Engineer: The target is an Asp23/Gls24 family envelope stress response protein from Amycolatopsis, possibly a single domain of it: MTTVAPRAVRRIAARAAREVGGVDGAVTAEATVDGEVTTLDIRLPVTYPAPIAATAERVRVHLRERAADLTGLRVERVDITIAGGAR

The starting binder is a nanobody: QVQLQESGGGLVQAGSSLRLACAATGSISNIDLMGWYRQAPGKQRGMVAIIDDGGNPNYADSVKGRFTISRDNAKNTVYLQMNSLKPEDTATYYCHAFAQTRGGTPGGLDDYWGQGTQVTVSS

Here is the predicted structure of the unmutated complex.
């Protein structure tokens, strides 16, 4: 079973998240890869005054499309945690 | 800066083989992912094959068993061996890399895309 490693997927996801307006700073991403399916867990730094919920939703949509387009994997779920909180 | 230079495209008959190459040049500290994407007229660009810095590939279902991706990390070059070519493989093939540059922001990856090379497979 050969496919791209989770390390490659998480780095792509972190870079893609920074493409969305309102995301400013270091994005942390984790990825799982199981067959042709990936799940992403993103810690997202949203900078005031960007609206947090809308920005997170734009990131979710963007990552589903961008990661799938680049890796050929199906993105099953994108979980987002806002980095400005205690989590 | 990183530049990607593609070679190896052309016009061939169905059943033939082609080998694409893409060399990345510039002030490169690391290339995390390289790959080939293709776009036929009227279609969306799609992944053909990718390979990470550990040599782990992923392929589109439509090319599995016919195409082989490999990379030479010493030369920052990715290759696509395309065997048993079919008319539906006709497209512009683009090389892509996620890379870090020397002297750039530490930890910063950027996308780099080649200009595209045409592969045309006639029946």
């Amino acid at each position: 079973m050969t496919t791209v490693a989770p390390r490659a997927v998480r780095r792509i996801a972190a870079r893609a998240a920074r493409e969305v307006g309102g995301v400013d700073g270091a994005v942390t991403a984790e990825a799982t890869v199981d067959g042709e399916v990936t799940t992403l867990d993103i810690r997202l730094p949203v900078t005031y005054p960007a609206p947090i919920a809308a920005t997170a939703e734009r990131v979710r949509v963007h990552l589903r499309e961008r990661a799938a387009d680049l890796t050929g994997l199906r993105v099953e779920r994108v979980d987002i945690t806002i980095a400005g909180g205690a989590r | 800066q990183v530049q990607l230079q593609e070679s190896g495209g052309g016009l061939v008959q169905a059943g033939s083989s082609l080998r694409l190459a893409c060399a990345a040049t510039g002030s490169i500290s690391n290339i995390d992912l390289m790959g080939w994407y293709r776009q036929a007229p009227g279609k969306q660009r799609g992944m053909v094959a990718i390979i990470d810095d550990g040599g782990n590939p992923n392929y589109a279902d439509s090319v599995k068993g016919r195409f082989t991706i490999s990379r030479d990390n010493a030369k920052n070059t990715v290759y696509l061996q395309m065997n048993s070519l079919k008319p539906e493989d006709t497209a512009t093939y683009y090389c892509h890399a996620f890379a870090q540059t020397r002297g750039g922001t530490p930890g910063g990856l950027d996308d780099y895309w080649g200009q595209g090379t045409q592969v045309t497979v006639s029946s």

Where do they meet?

Analyst: The target's helices present the positive Arg7, Arg11, Arg15, Arg18 and Arg66, along with Ala8, Ile12, Leu70 and Thr71. A loop adds Thr3, Val4 and Ala5. The nanobody meets this surface with its CDR loops and part of its framework. Numbering is sequential along each chain, without an antibody scheme. All structures here are modeled, and the effects on binding are estimates untested by experiment.

Engineer: The starting design is our baseline. Will the target be bound less tightly with glutamate in place of the binder's Asp110?

Analyst: No, about equally tightly, the prediction says. Both side chains form a salt bridge from CDR3 to the target's Arg15, so the extra length seems to add nothing. Asp110 stays.

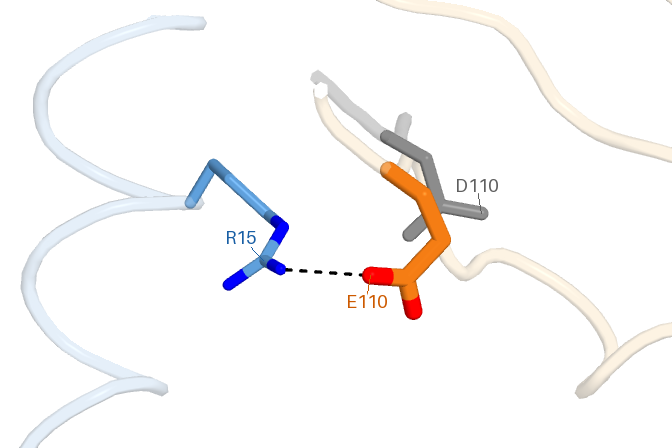
Glutamate (orange) in place of Asp110 (gray), with the target's Arg15 in blue. Each close-up shows one of several predicted models, with close polar atoms joined by dashes; the description keeps to bonds found in a majority of the models.

Engineer: Rank serine in place of Asp53 against the baseline: which binds more strongly?

Analyst: Neither; their predicted binding looks equivalent. This CDR2 aspartate forms a salt bridge with the target's Arg7, which serine only grazes. The binder's Phe98 also loses contact with the target's Leu70. Those losses appear affordable in this design, but the baseline is unchanged.

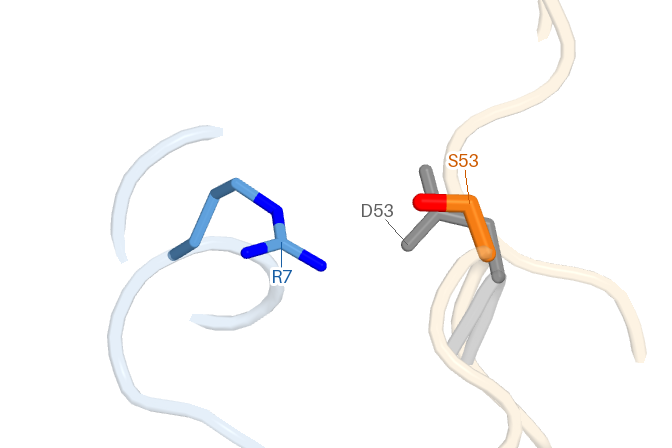
Serine in place of Asp53, with the target's Arg7.

Engineer: If leucine in place of Asp52 were the only difference, would binding remain the same?

Analyst: No, it is predicted to fall sharply. Asp52, in CDR2, hydrogen-bonds to the backbone of the target's Ala5 and rests against its Ala8. The variant has no reliable placement on the target. Leucine's side chain cannot accept that hydrogen bond, which may be the reason. Asp52 is kept.

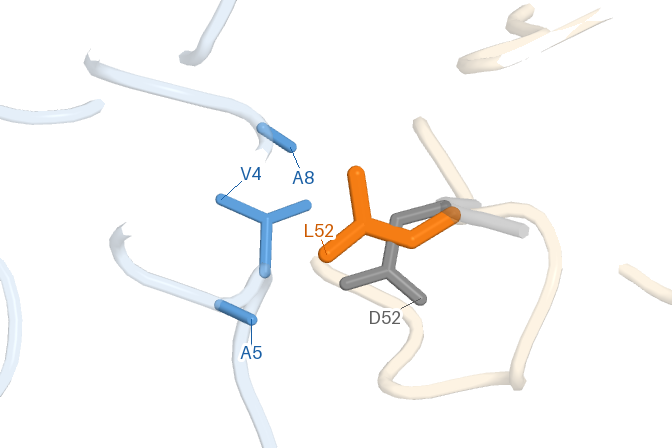
Leucine in place of Asp52, overlaid on the earlier pose beside the target's Val4, Ala5 and Ala8.

Engineer: Does glutamate in place of Phe98 loosen binding?

Analyst: Yes, the expected loss is large. Phe98, in CDR3, lies against the target's Ile12, Arg15 and Leu70, and with glutamate no convincing complex emerges. An acid might seem suited to a nearby arginine, but it probably strands a charge against nonpolar side chains while giving up the ring's packing. Phenylalanine stays.

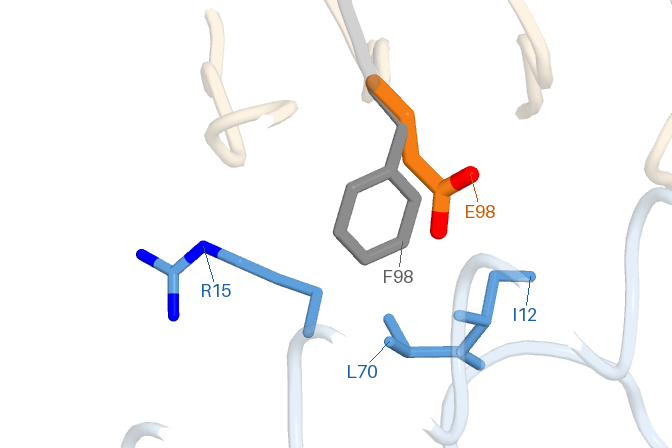
Glutamate in place of Phe98, overlaid on the earlier pose beside the target's Ile12, Arg15 and Leu70.

Engineer: Which binds more strongly, the baseline or a variant with aspartate in place of Ile50?

Analyst: The baseline, by a wide predicted margin, so it stands. Ile50, in CDR2, nestles against the target's Val4 and Thr71. How the variant would sit is uncertain. Aspartate is shorter and costly to pull out of water, so it is likely a poor substitute in this hydrophobic contact.

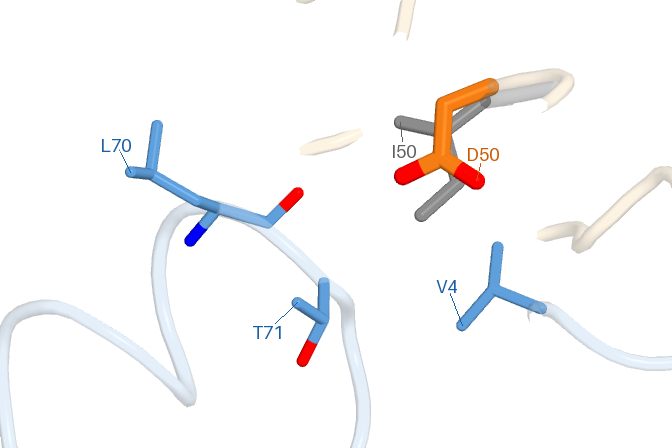
Aspartate in place of Ile50, overlaid on the earlier pose beside the target's Val4, Leu70 and Thr71.

Engineer: Would binding stay the same with only serine in place of Asp32?

Analyst: No, it is predicted to increase, and this becomes the baseline. Asp32, in CDR1, lies against the target's Arg11 and forms a salt bridge with it, whereas serine just brushes that arginine and nearby Ala8. Elsewhere, the binder's Asp52 gains contact with the target's Val4, and the binder's His96 takes over from Phe98 against the target's Leu70. The binder's Leu33 leaves the target's Ile12. Giving up a salt bridge may let the interface settle more favorably, though the contacts do not establish that.

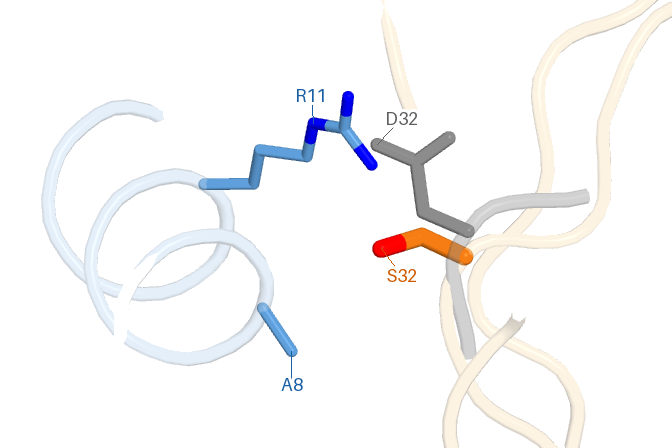
Serine in place of Asp32, with the target's Ala8 and Arg11.

Engineer: Will the target be held less tightly with tyrosine in place of Phe98?

Analyst: Yes, far less tightly in the prediction, so the mutation is dropped. Phenylalanine now touches the target's Arg11, Ile12 and Arg15, and tyrosine trades Arg11 for Leu70. The binder's Leu33 regains the target's Ile12 and the binder's Asp111 pairs with the target's Arg15, while the binder's Asn58 loses the target's Thr3. These shifts hardly explain so large a drop. The added hydroxyl may be difficult to bury here.

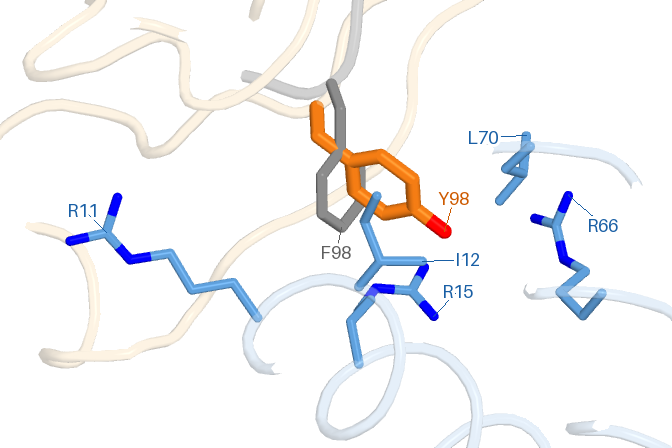
Tyrosine in place of Phe98, with the target's Arg11, Ile12, Arg15, Arg66 and Leu70.

Engineer: How does serine in place of Asp111 rank against the baseline?

Analyst: The baseline is predicted to bind more strongly and is retained. Asp111, in CDR3, forms a salt bridge with the target's Arg66 but also sits near its negative Glu19. Serine has neither interaction and only skims the target's Arg15. The binder's Leu33 and Phe98 gain packing, while its Asn58 and His96 lose some. Losing the bridge may cost more than relieving the repulsion returns.

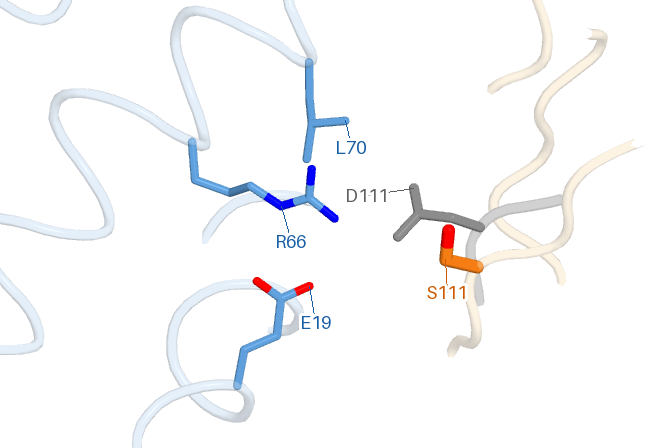
Serine in place of Asp111, with the target's Glu19, Arg66 and Leu70.

Engineer: With asparagine in place of Asp52 as the sole change, is binding the same?

Analyst: No, computed binding drops steeply, and Asp52 remains. The aspartate touches the target's Val4 and hydrogen-bonds to its Ala5 backbone, while the variant finds no dependable binding position. Asparagine has nearly the same shape and can also accept a hydrogen bond, which suggests that the charged carboxylate itself matters.

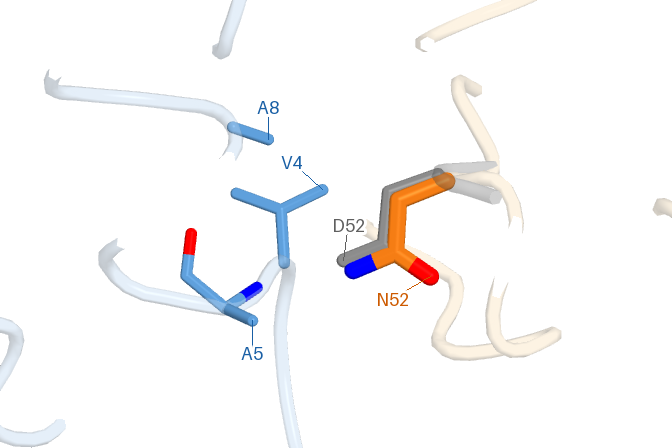
Asparagine in place of Asp52, overlaid on the earlier pose beside the target's Val4, Ala5 and Ala8.

Engineer: Does leucine in place of Asp111 weaken binding?

Analyst: No, it is expected to be about as tight, and the baseline stays. Leucine gives up both the bridge and the repulsion, lightly touching the target's Arg15, Arg66 and Leu70. The binder's Tyr37 leaves the target's Leu70 to hydrogen-bond to the neighboring Asp69 backbone. The binder's Leu33 and Asp52 gain packing, and its Asp53 loses a bridge to the target's Arg11. Since serine falls short here, leucine's bulk or these rearrangements may supply the compensation.

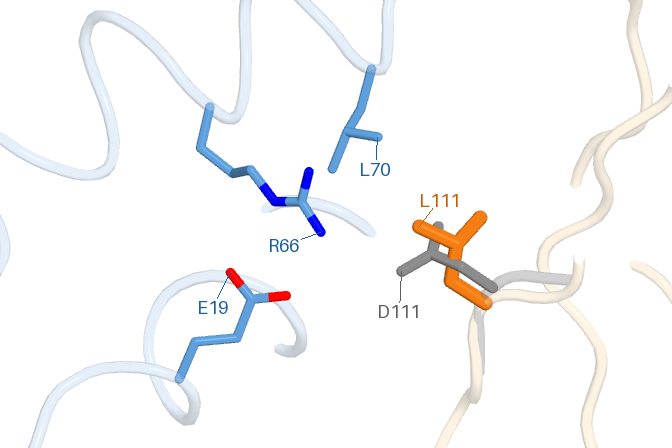
Leucine in place of Asp111, with the target's Glu19, Arg66 and Leu70.

Engineer: Rank valine in place of Asp52 against the baseline.

Analyst: The baseline is far stronger in the prediction and carries on. With valine, the model cannot place the binder with any assurance. A nonpolar side chain might suit the target's Val4, but it cannot keep aspartate's hydrogen bond to the Ala5 backbone. Together with leucine and asparagine, this points to a specific need for aspartate.

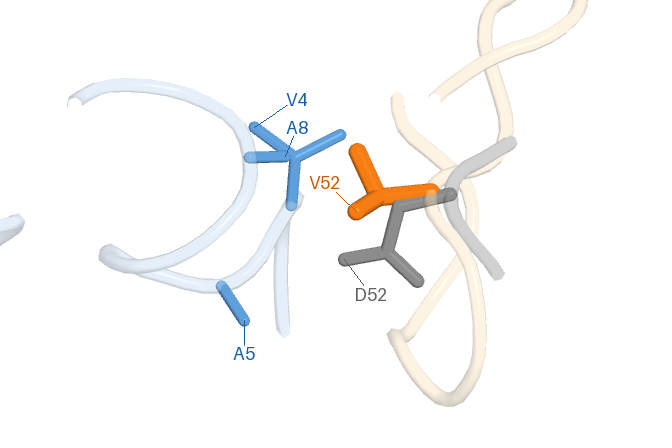
Valine in place of Asp52, overlaid on the earlier pose beside the target's Val4, Ala5 and Ala8.

Engineer: If the only difference is leucine in place of Gly108, does binding remain the same?

Analyst: No, predicted binding increases, making this the baseline. Glycine at this CDR3 position has no lasting contact with the target, while leucine just reaches its Arg15 and Arg18. The binder's Leu109 eases off the target's Arg11. Arginine has a hydrocarbon stem beneath its charged tip, and leucine may benefit from covering some of that surface, although the contact is light.

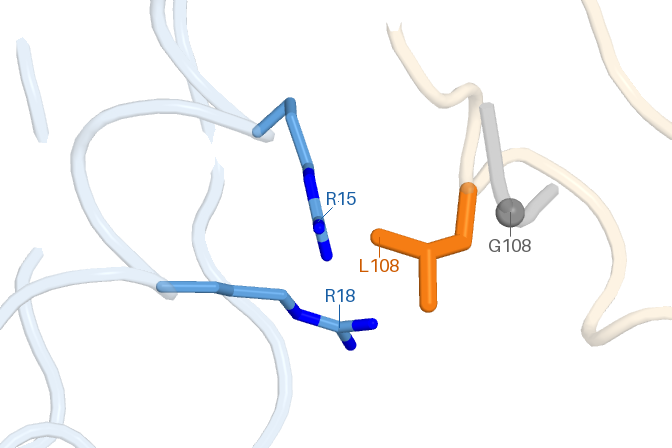
Leucine in place of Gly108, with the target's Arg15 and Arg18.

Engineer: On this baseline, will serine in place of Asp53 make binding less tight?

Analyst: Yes, much less tight by prediction, so Asp53 stays. It now forms salt bridges with the target's Arg7 and Arg11, and without it no trustworthy pose appears. The same mutation is neutral in the earlier step, where the binder's Asp32 pairs with Arg11. With that acid gone, Asp53 probably carries more of the charge pairing.

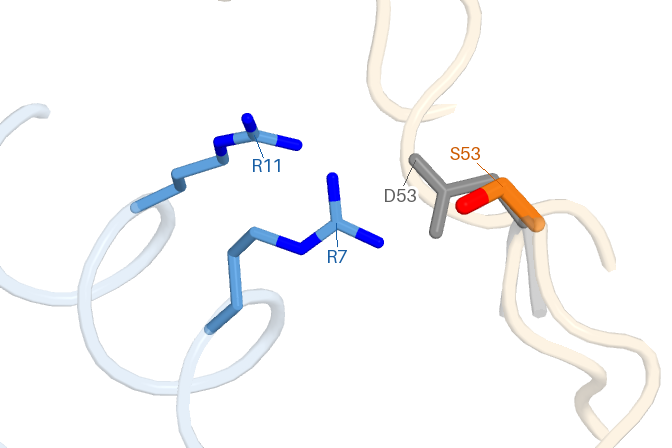
Serine in place of Asp53, overlaid on the earlier pose beside the target's Arg7 and Arg11.

Engineer: Which is stronger, leucine in place of Phe98 or the baseline?

Analyst: The baseline has the stronger modeled binding and is kept. Leucine touches the same target residues, Arg11, Ile12 and Arg15, and CDR3 gains polar contacts with the target's Arg15 and Arg18. However, the binder's Asp52, Asn58 and Lys64 lose contacts with the target's Val4, Thr3 and Glu36, respectively. Leucine costs less than glutamate or tyrosine, suggesting that this spot favors a nonpolar group and is best filled by a flat ring.

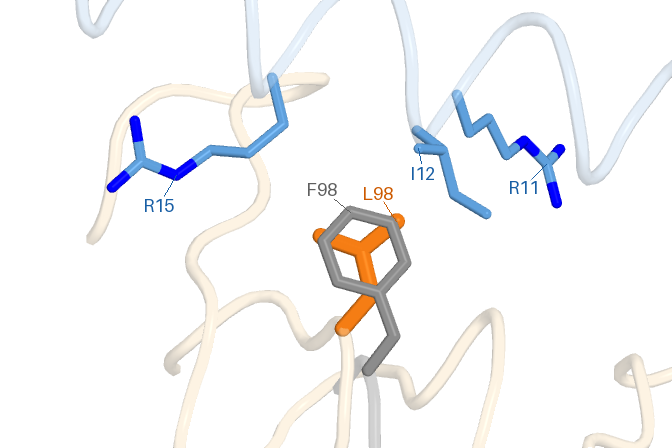
Leucine in place of Phe98, with the target's Arg11, Ile12 and Arg15.

Engineer: Would binding be unchanged with aspartate back in place of Ser32?

Analyst: No, it is computed to decrease, so serine stays. Ser32 now hydrogen-bonds to the target's Arg11. Aspartate restores the packing and salt bridge there, but the binder's Asn58 loses the target's Thr3. This agrees with the earlier step at this position. A small neutral partner may suit an arginine that the binder's Asp53 already engages.

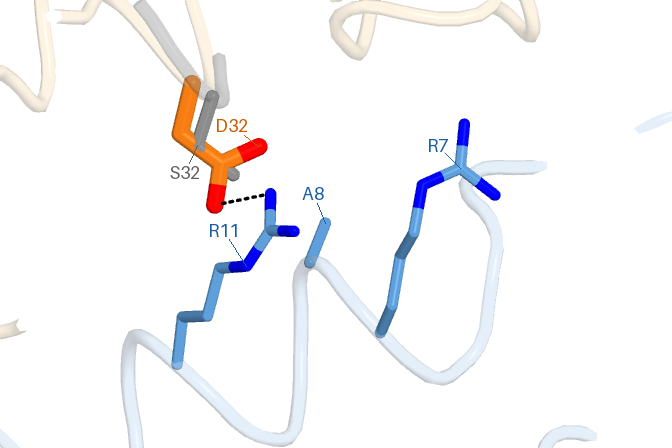
Aspartate in place of Ser32, with the target's Arg7, Ala8 and Arg11.

Engineer: Will the target be bound less tightly with phenylalanine in place of Leu109?

Analyst: No, more tightly according to the prediction, and the variant becomes the baseline. The CDR3 leucine scarcely reaches the target's Arg11, whereas phenylalanine lies against it, with no other contacts changing. An aromatic ring offers a broad face and can attract a positive charge, either of which could explain the gain.

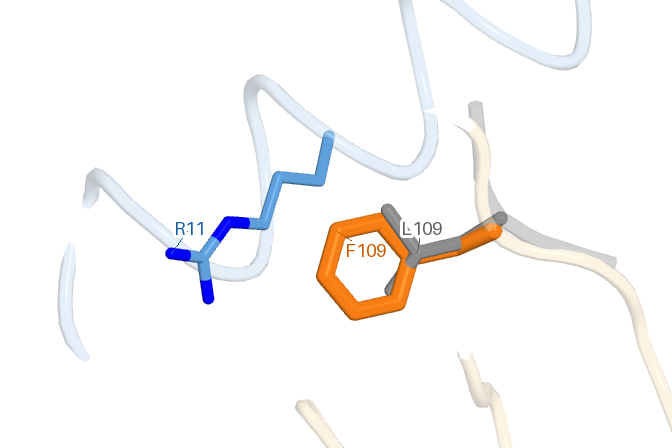
Phenylalanine in place of Leu109, with the target's Arg11.

Engineer: How does glutamate in place of Asp110 rank against this baseline?

Analyst: They look equivalent in predicted strength, so Asp110 stays. Aspartate forms a salt bridge with the target's Arg15, while glutamate now makes only glancing contact. That bridge seems to contribute little in this setting.

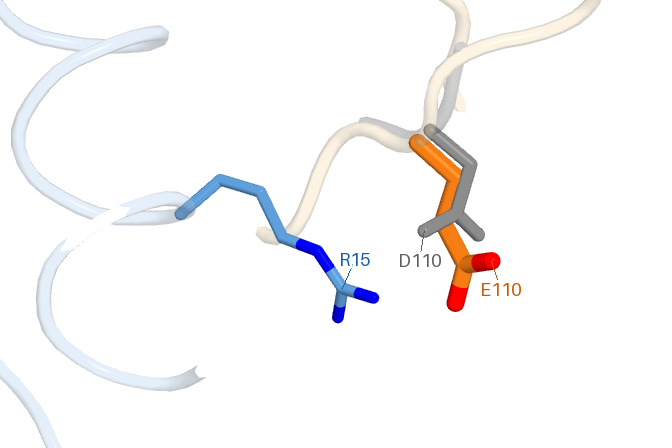
Glutamate in place of Asp110, with the target's Arg15.

Engineer: If threonine in place of Asn30 were the only change, would binding remain the same?

Analyst: Yes, it is expected to stay about the same, and the baseline holds. Asn30, in CDR1, only brushes the target's Arg11, and threonine makes no persistent contact. There is probably little to lose at this edge.

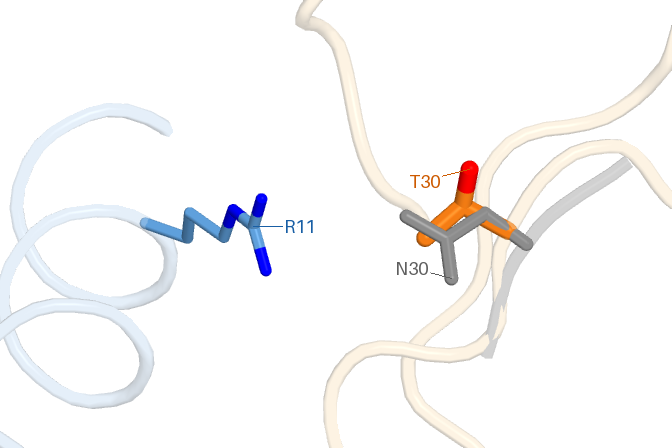
Threonine in place of Asn30, with the target's Arg11.

Engineer: Which design comes out best overall?

Analyst: The one with serine in place of Asp32, leucine in place of Gly108 and phenylalanine in place of Leu109. Its interface is modeled with confidence, and its predicted binding is far better than the starting design's. Its sequence is: QVQLQESGGGLVQAGSSLRLACAATGSISNISLMGWYRQAPGKQRGMVAIIDDGGNPNYADSVKGRFTISRDNAKNTVYLQMNSLKPEDTATYYCHAFAQTRGGTPGLFDDYWGQGTQVTVSS

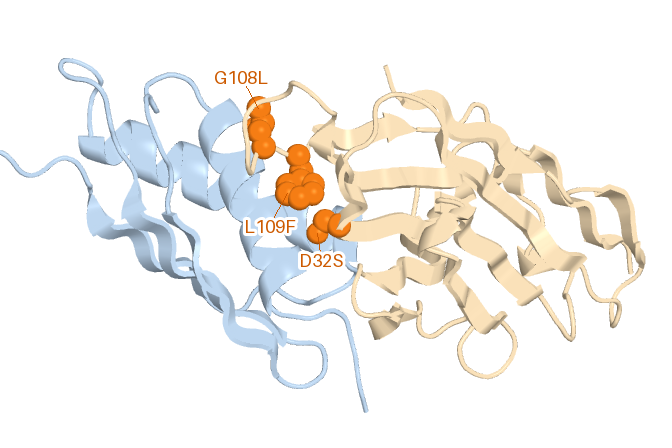
The final complex, with the target pale blue, the binder pale orange and the side chains that differ from the start as orange spheres.

Engineer: What does this target want from a binder?

Analyst: The predictions favor a core of binder residues: hydrophobic Ile50 against the target's Val4 and Thr71, the Asp52 carboxylate at its Ala5 backbone, and the Phe98 ring against its Arg11, Ile12 and Arg15. The binder's Tyr37, Met47, Asn58 and His96 add contacts around the target's Leu70 and Thr71, though no step tests them.

Around the target's arginines, the predictions favor packing alongside selective charge pairing. That means neutral Ser32 and aromatic Phe109 at the target's Arg11, nonpolar Leu108 against its Arg15 and Arg18, and acidic Asp53 bridging its Arg7 and Arg11. Binder positions 30 and 110 tolerate the conservative mutations tried, and 111 accepts leucine but fares worse with serine.

The predictions argue against an acid at binder positions 32, 50 or 98, a hydroxyl or smaller side chain at 98, replacing Asp52, and removing Asp53 once position 32 is neutral.